# Designing a minibinder against an Echinicola sigma-70 factor

The target was an RNA polymerase sigma-70 factor from Echinicola, possibly a single domain of it.

Target sequence: MVGESEQIVDGLRRGDRSVFKRLFDHYYTLLVLFAHKFVTDLDTARELVQDFFVYLWEFKEKLVIKVSIKSYMYTSVKNRCFNFLKLKRKSVSLENIDHDPGDGNHFFENMVYSEYENAFLQEIKNLPPRCQEVFRLKRFQHKTNQEIAEILSVSIKTVEAQMSIALRRLRDLSERIT

Starting minibinder: MSPIYMIVLFDYLDDEEFDRFIDALERFIDRIERESGVDVLEVSDTPEFDRRFMEFLIEFADSVMEERARRRSSSQ

Predicted starting complex, target first:
Amino acid sequence: MVGESEQIVDGLRRGDRSVFKRLFDHYYTLLVLFAHKFVTDLDTARELVQDFFVYLWEFKEKLVIKVSIKSYMYTSVKNRCFNFLKLKRKSVSLENIDHDPGDGNHFFENMVYSEYENAFLQEIKNLPPRCQEVFRLKRFQHKTNQEIAEILSVSIKTVEAQMSIALRRLRDLSERIT
Amino acid sequence: MSPIYMIVLFDYLDDEEFDRFIDALERFIDRIERESGVDVLEVSDTPEFDRRFMEFLIEFADSVMEERARRRSSSQ
Repeated sequence: MVGESEQIVDGLRRGDRSVFKRLFDHYYTLLVLFAHKFVTDLDTARELVQDFFVYLWEFKEKLVIKVSIKSYMYTSVKNRCFNFLKLKRKSVSLENIDHDPGDGNHFFENMVYSEYENAFLQEIKNLPPRCQEVFRLKRFQHKTNQEIAEILSVSIKTVEAQMSIALRRLRDLSERIT
Repeated sequence: MSPIYMIVLFDYLDDEEFDRFIDALERFIDRIERESGVDVLEVSDTPEFDRRFMEFLIEFADSVMEERARRRSSSQ
């Protein structure tokens, strides 16, 4: 609930250890499962979530919540997972000297590849050009839907429609290969 | 398990829809734990879990796309 979220945030800002403990006890396993869907190593997923809770406690006084404390926590963990995957790509790049253009196009290359994963990557590469452009701006350049609309001179509804094409294509692929 | 669908879904959702996703995810996890009788992390690396998780993601995505379509029709 929004009111409950505000009370939790206020407790955290005051340094209330019981509030922090309740959040940790309730969300730790859920956040680890969530992180584990992005990173294959469970110990790495645990470490990323633990690092998030350390950060939450250290910077609790500056906490700004837009929707809810739980959305904040899941978004923060998601962003940490993406950053980990990006840094892993850079580490591989340094090892191979002959390198990568550095724009993040290889983000998915650091993920564990199954037959399933490779099919999904190919489907992304086969999206219509407009759809691929929206996907790249959103995923790799971190543009908002509004910013993409301005860049491409289209409506926000058009940007949303392009993203939904990607989802439908991947959904259809999933049904075919199961 | 493919994280690509999940990444695309999360790029699609707005903040309120993501909050609803988290609620739905918690219910999905609760159901898995009730059925299996163990902590979800003990079963989360199985092909069976991956299939159910993908189905969950698709069902959630479909519901959001349908809701957005209804809103567009109503605003016209």

All structures and effects on binding described here were computed, and none was measured.

## 1. Positions 10, 54 and 68

The variant p.Phe10Glu/p.Met54Ala/p.Arg68Gln was predicted to bind more loosely than the starting design. In the binder's first helix, Phe10 had rested against target Phe34, Phe38 and Lys78; glutamate formed a salt bridge with the lysine but left the aromatic rings. In the third helix, Ala54 lost the contact with target Phe120, and neutral Gln68 touched target Glu160 without arginine's salt bridge. The new ion pair apparently did not repay these losses.

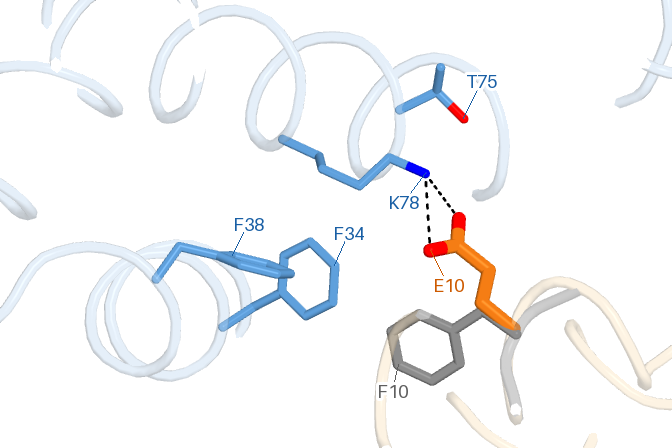
The p.Phe10Glu swap beside target Phe34, Phe38, Thr75 and Lys78, with the old side chain gray, the new one orange and target residues blue. Throughout, dashed lines are the polar contacts of just the one model drawn; the discussion ignores those that don't recur across predictions.

## 2. Positions 15, 16 and 41

With p.Asp15Met/p.Glu16Thr/p.Leu41Val, predicted affinity fell below that of the starting design. Binder Leu41, in a loop, had lain across target Thr29, Val32 and Leu33, whereas the shorter valine only grazed Thr29. In the second helix, Met15 kept the contact with target Val67, and Thr16 lost a marginal one. Reduced nonpolar packing at the loop was the likeliest cause.

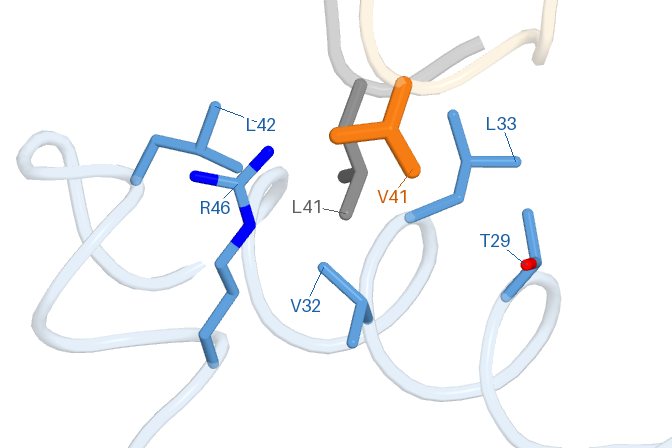
The p.Leu41Val swap with target Thr29, Val32, Leu33, Leu42 and Arg46.

## 3. Positions 1, 3 and 68

Carrying p.Met1His/p.Pro3Ser/p.Arg68Lys, the binder was expected to track the starting design closely, and the swaps were not kept. Binder Pro3 had packed against target Phe38, Met111 and Glu117; serine instead hydrogen-bonded to Glu117, as did the neighbouring binder backbone. His1, like methionine, hardly engaged the target, and Lys68 preserved the salt bridge to target Glu160. Polar contacts near the amino terminus seemed to offset the lost packing.

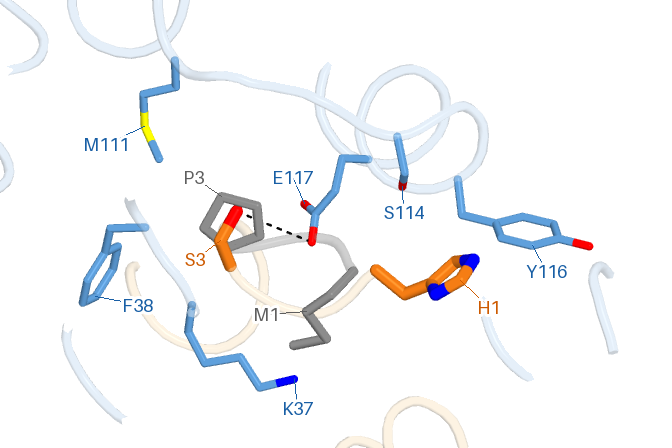
The p.Pro3Ser and p.Met1His swaps with target Lys37, Phe38, Met111, Ser114, Tyr116 and Glu117.

## 4. Positions 41 and 49

The variant p.Leu41Trp/p.Phe49Trp was modelled as a looser binder than the starting design. Binder Trp41 kept leucine's partners and also reached target His36 and Leu42, while Trp49, in the third helix, still lay on target Leu33 and Lys37. However, the backbone hydrogen bond between binder Ser44 and target Lys37 disappeared. The bulky rings may have displaced the loop, although that bond had also been lost in variant 3 without a net penalty.

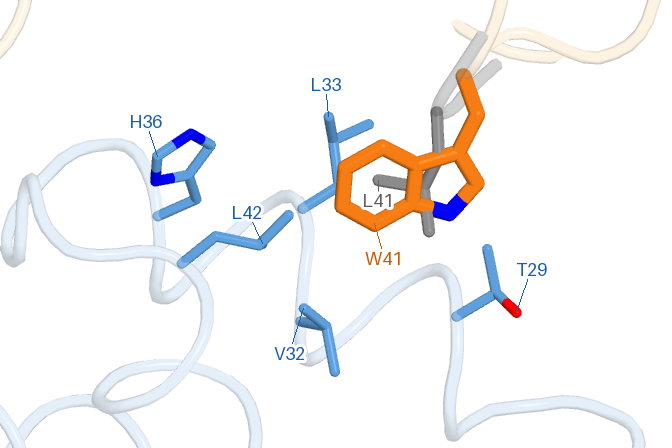
The p.Leu41Trp swap with target Thr29, Val32, Leu33, His36 and Leu42.

## 5. Positions 5, 9 and 65

For p.Tyr5Glu/p.Leu9Trp/p.Met65Asn, computed affinity dropped far below that of the starting design. No reliable complex emerged, so only the old contacts could be read. Binder Tyr5, Leu9 and Met65 had all converged on target Leu167, with Tyr5 also covering target Leu170. Bringing a charge, a large ring and a polar amide to this hydrophobic surface together probably spoiled the fit.

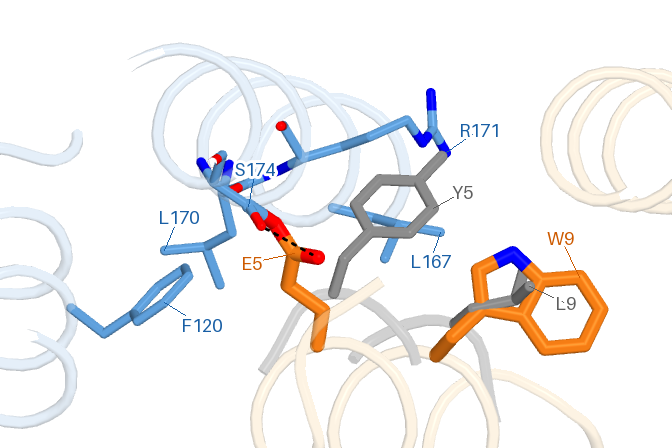
The p.Tyr5Glu and p.Leu9Trp swaps with target Phe120, Leu167, Leu170, Arg171 and Ser174.

## 6. Positions 6 and 7

With p.Met6Arg/p.Ile7Leu included, the binder was predicted to underperform the starting design by a wide margin, and its placement was uncertain. Binder Met6 had lain against target Lys37 and Phe38, and Ile7 against target Phe38, Phe82, Phe107 and Arg139. Arginine would bring a positive charge close to the lysine and into a largely nonpolar site. That was a plausible cause, though leucine's different branching could have contributed.

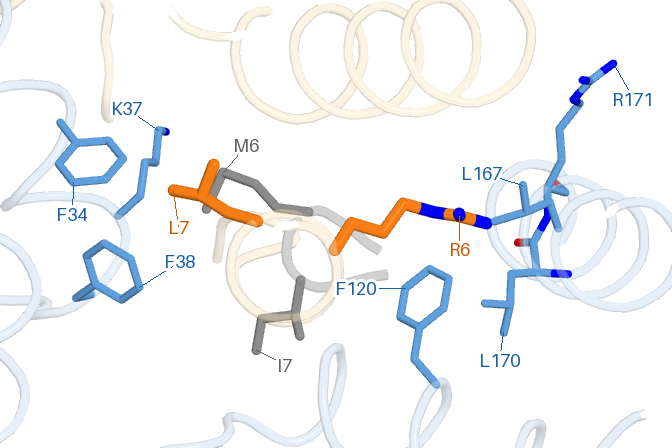
The p.Ile7Leu and p.Met6Arg swaps with target Phe34, Lys37, Phe38, Phe120, Leu167, Leu170 and Arg171.

## 7. Positions 16 and 18

The variant p.Glu16Met/p.Phe18Lys was predicted to hold the target less tightly than the starting design. Binder Phe18, in the second helix, had packed against target Tyr74, whereas lysine merely brushed target Ser71. Met16 found no stable partner, but the glutamate it replaced had scarcely reached target Val67. Losing the aromatic contact therefore seemed the greater cost.

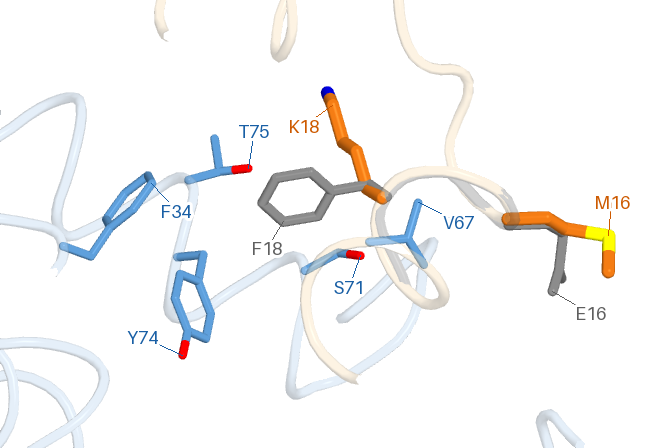
The p.Phe18Lys and p.Glu16Met swaps with target Phe34, Val67, Ser71, Tyr74 and Thr75.

## 8. Positions 2 and 62

With p.Ser2Ile/p.Asp62Glu, predicted affinity improved over the starting design, and this variant became the best design so far. Binder Ser2 had touched target Phe120; isoleucine instead packed against target Lys37, whose long aliphatic stem can accept a nonpolar partner. Binder Met1 now settled on target Leu170, Leu173 and Ser174, while Glu62 maintained the third helix's salt bridge to target Arg171. The reseated amino terminus may have explained the gain, but neither swap was tested alone.

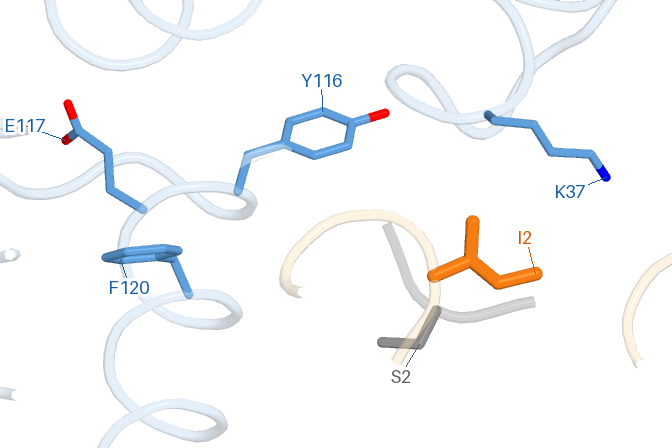
The p.Ser2Ile swap with target Lys37, Tyr116, Glu117 and Phe120.

## 9. Positions 12 and 41

A binder containing p.Tyr12His/p.Leu41Phe was expected to underperform the best design so far. Binder Tyr12, at the end of the first helix, had spanned target Met163, Ser164 and Leu167, but the smaller histidine reached only Met163. Phe41 met the same target residues as leucine. The thinner coverage at position 12 offered the clearer explanation, along with lost packing of binder Ile7 on target Arg139 and binder Asp11 on target Phe135.

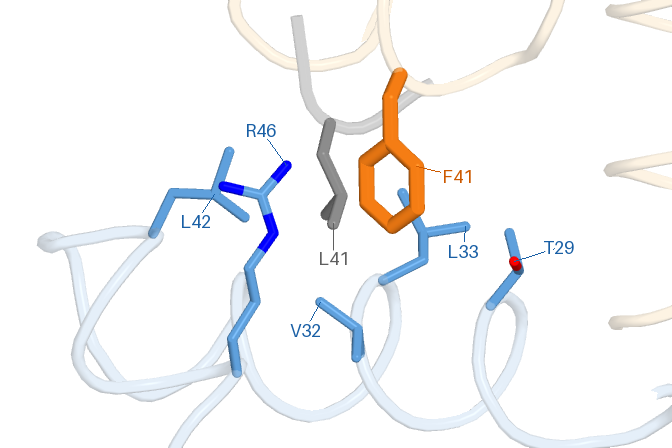
The p.Leu41Phe swap with target Thr29, Val32, Leu33, Leu42 and Arg46.

## 10. Positions 11 and 22

The variant p.Asp11Gln/p.Ile22Glu was computed to bind more weakly than the best design so far. Binder Gln11 stayed against target Phe135 and Lys138 but lacked aspartate's salt bridge to target Arg139. In the second helix, Glu22 still touched target Lys70 and Tyr74, yet formed no salt bridge with the lysine. Removing a paired charge and placing an unpaired one against a ring could each have been costly.

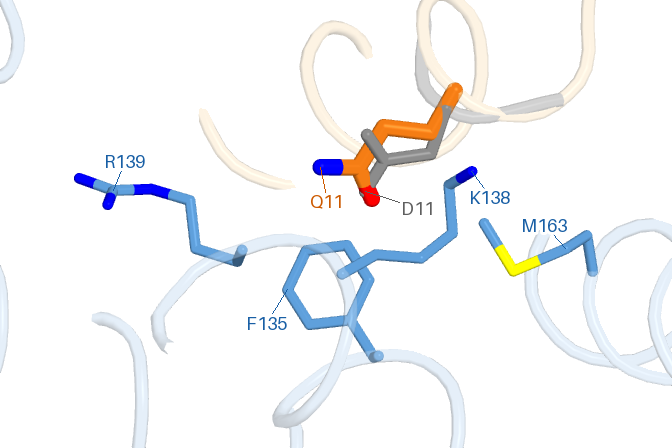
The p.Asp11Gln swap with target Phe135, Lys138, Arg139 and Met163.

## 11. Positions 10 and 11

For p.Phe10Tyr/p.Asp11Ser, modelled affinity was lower than that of the best design so far. Binder Tyr10 hydrogen-bonded to target Thr75 and touched Lys78, but left target Phe34 and Phe38. Ser11 kept target Lys138 while losing Phe135 and the salt bridge to Arg139. As in variant 1, a polar contact at position 10 appeared a poor exchange for aromatic packing, although both variants carried other swaps.

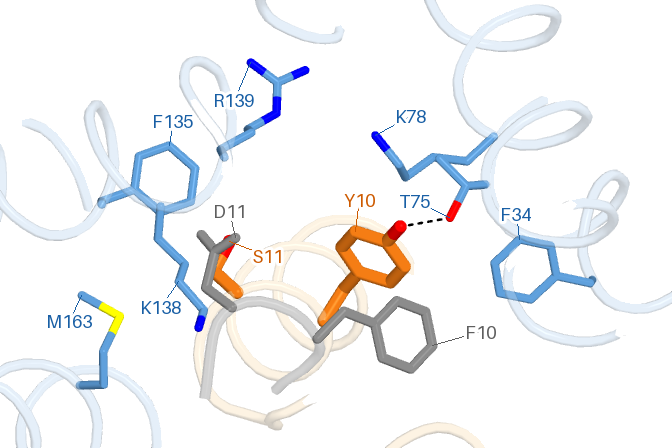
The p.Asp11Ser and p.Phe10Tyr swaps with target Phe34, Thr75, Lys78, Phe135, Lys138, Arg139 and Met163.

## 12. Positions 44, 53 and 58

With p.Ser44Asp/p.Phe53Gln/p.Ile58Tyr present, the binder was predicted to fall far short of the best design so far, and it could not be docked with confidence. Binder Ser44 had made a backbone hydrogen bond to target Lys37, Phe53 had packed against the same lysine, and Ile58 had lain along target Arg171. Glutamine would remove nonpolar cover and tyrosine might crowd its site, but without a dependable structure these remained conjectures.

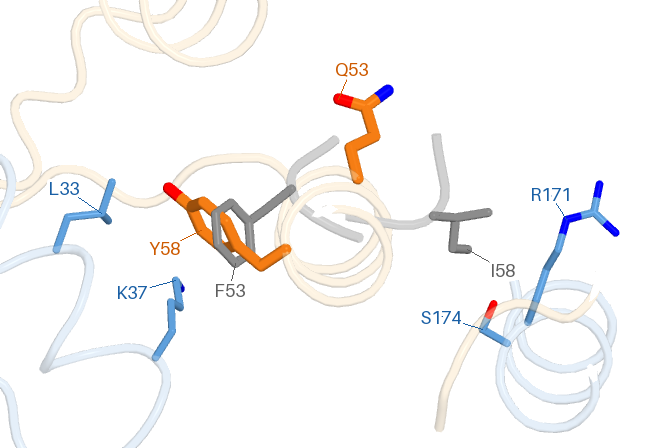
The p.Ile58Tyr and p.Phe53Gln swaps, laid onto the earlier design's pose, with target Leu33, Lys37, Arg171 and Ser174.

## 13. Positions 26 and 61

The variant p.Glu26Trp/p.Ala61Lys was predicted to bind much more loosely than the best design so far. Binder Trp26, in the second helix, kept target Leu30 and added packing and a hydrogen bond with target His26. In the third helix, Ala61 had only skimmed target Leu167, whereas lysine hydrogen-bonded to target Ser174. The binder shifted, however, and its Met1 left target Leu170, Leu173 and Ser174. The larger side chains seemed to win local contacts at the expense of the overall fit.

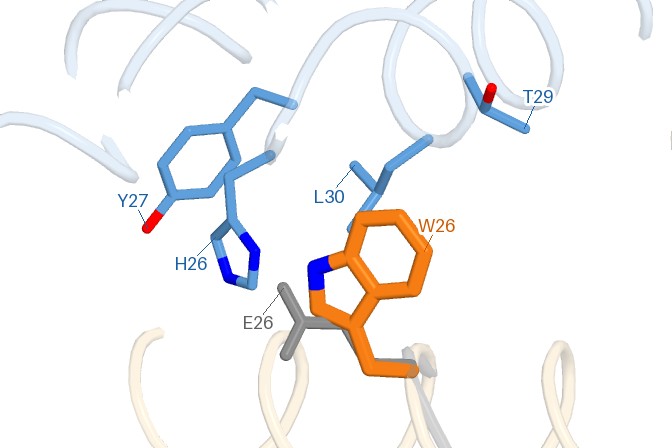
The p.Glu26Trp swap, with the old binder laid onto the new pose, beside target His26, Tyr27, Thr29 and Leu30.

## 14. Positions 7, 22 and 65

With p.Ile7Thr/p.Ile22Leu/p.Met65Ile, computed affinity rose above that of the best design so far, and all three swaps were carried forward. Binder Thr7 retained target Phe82 but lost Phe120 and Arg139. Leu22 added target Ser71 to Lys70 and Tyr74, and Ile65 kept target Ser164 while exchanging Arg168 for Leu167. Binder Glu26 also gained a hydrogen bond to target His26. Better-shaped aliphatic side chains at positions 22 and 65 may have helped; threonine's contacts did not account for the gain.

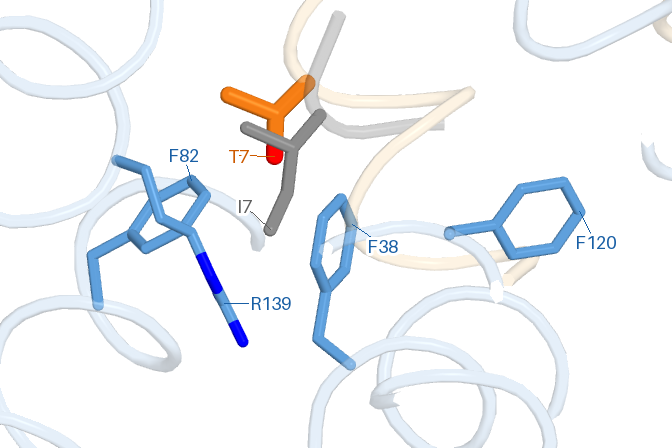
The p.Ile7Thr swap with target Phe38, Phe82, Phe120 and Arg139.

## 15. Positions 19 and 44

Once p.Asp19Glu/p.Ser44Ala was added, the binder was expected to outbind the best design so far, which it replaced. Binder Glu19, like aspartate, touched target Val67 and hydrogen-bonded to Ser68 and Ser71. Ala44 preserved the bond to target Lys37, which ran through the backbone and needed no hydroxyl. Binder Asp45 gained a hydrogen bond to target His36, while binder Asp15 lost a salt bridge to target Lys66. These small differences did not clearly explain the improvement.

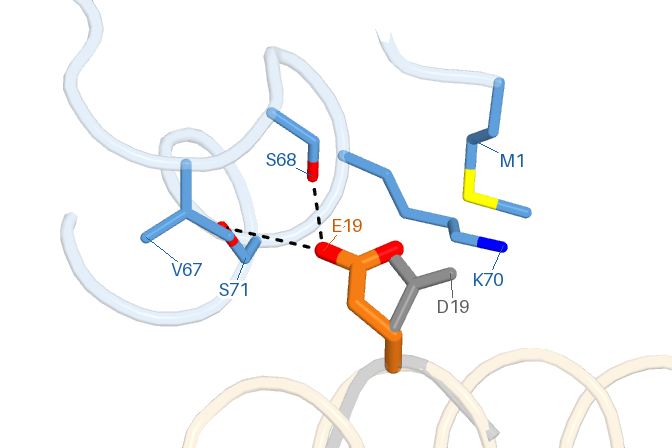
The p.Asp19Glu swap with target Met1, Val67, Ser68, Lys70 and Ser71.

## 16. Positions 8, 15 and 68

The variant p.Val8Trp/p.Asp15Met/p.Arg68Tyr was modelled as a far looser binder than the best design so far. Binder Val8 had fitted among target Phe135, Leu167 and Leu170; tryptophan kept Leu170 but turned toward Phe120, and binder Tyr5 and Leu9 both lost target Leu167. Met15 still touched target Val67, and Tyr68 packed against target Glu160 and Met163 without a salt bridge. The oversized ring at position 8 probably pried the first helix away from Leu167.

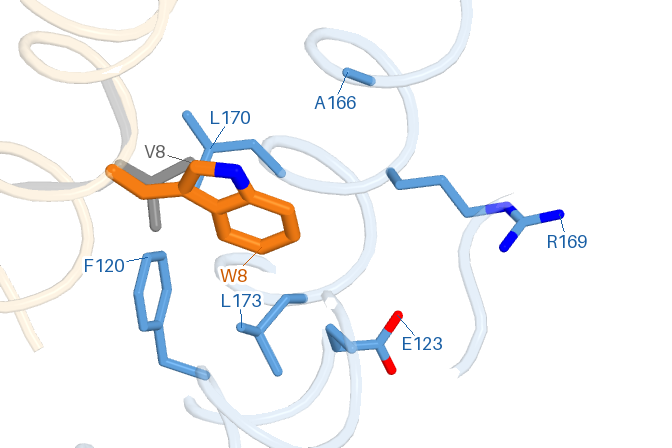
The p.Val8Trp swap, with the old binder laid onto the new pose, beside target Phe120, Glu123, Ala166, Arg169, Leu170 and Leu173.

## What the predictions favored

The best design overall was variant 15, which combined p.Ser2Ile/p.Ile7Thr/p.Asp19Glu/p.Ile22Leu/p.Ser44Ala/p.Asp62Glu/p.Met65Ile. It was predicted to bind far better than the starting design, with a confidently modelled interface.

Final minibinder: MIPIYMTVLFDYLDDEEFERFLDALERFIDRIERESGVDVLEVADTPEFDRRFMEFLIEFAESVIEERARRRSSSQ

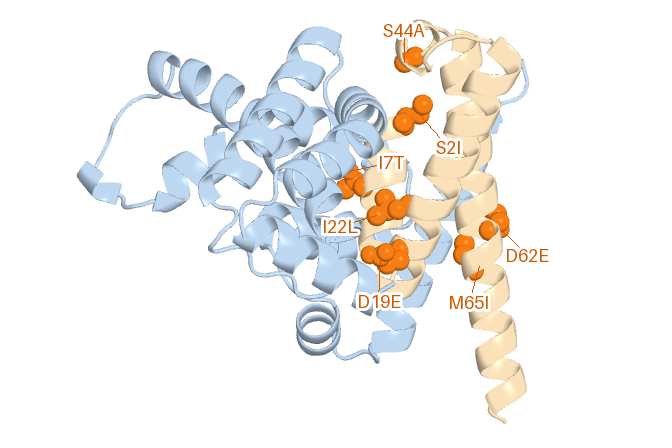
The whole final complex, with the target pale blue, the binder pale orange and side chains that differ from the start as orange spheres.

Because swaps always came in groups, the preferences at single positions remained inferences. The predictions favored a largely hydrophobic first helix, with binder Tyr5, a small Val8, Leu9 and Tyr12 around target Leu167, supported by Ile65 from the third helix. Binder Met6 and Phe10 suited target Phe38, while Ile2, Phe49 and Phe53 covered target Lys37. Elsewhere, the models favored an aromatic ring at binder position 18, leucine at 22 against target Tyr74, and leucine at 41 against target Val32 and Leu33.

The favored polar side chains had matching partners: binder Thr7 with target Tyr116, Glu19 with target Ser68 and Ser71, Glu62 with target Arg168 and Arg171, and a positive charge at 68 with target Glu160. Aspartate was also preferred at binder position 11, although its salt bridge was absent from the final model. The predictions argued against charges on the hydrophobic face, against trading aromatic packing for a polar contact, and against bulky replacements at binder positions 8, 9, 26, 41, 58 and 61, even where these added contacts.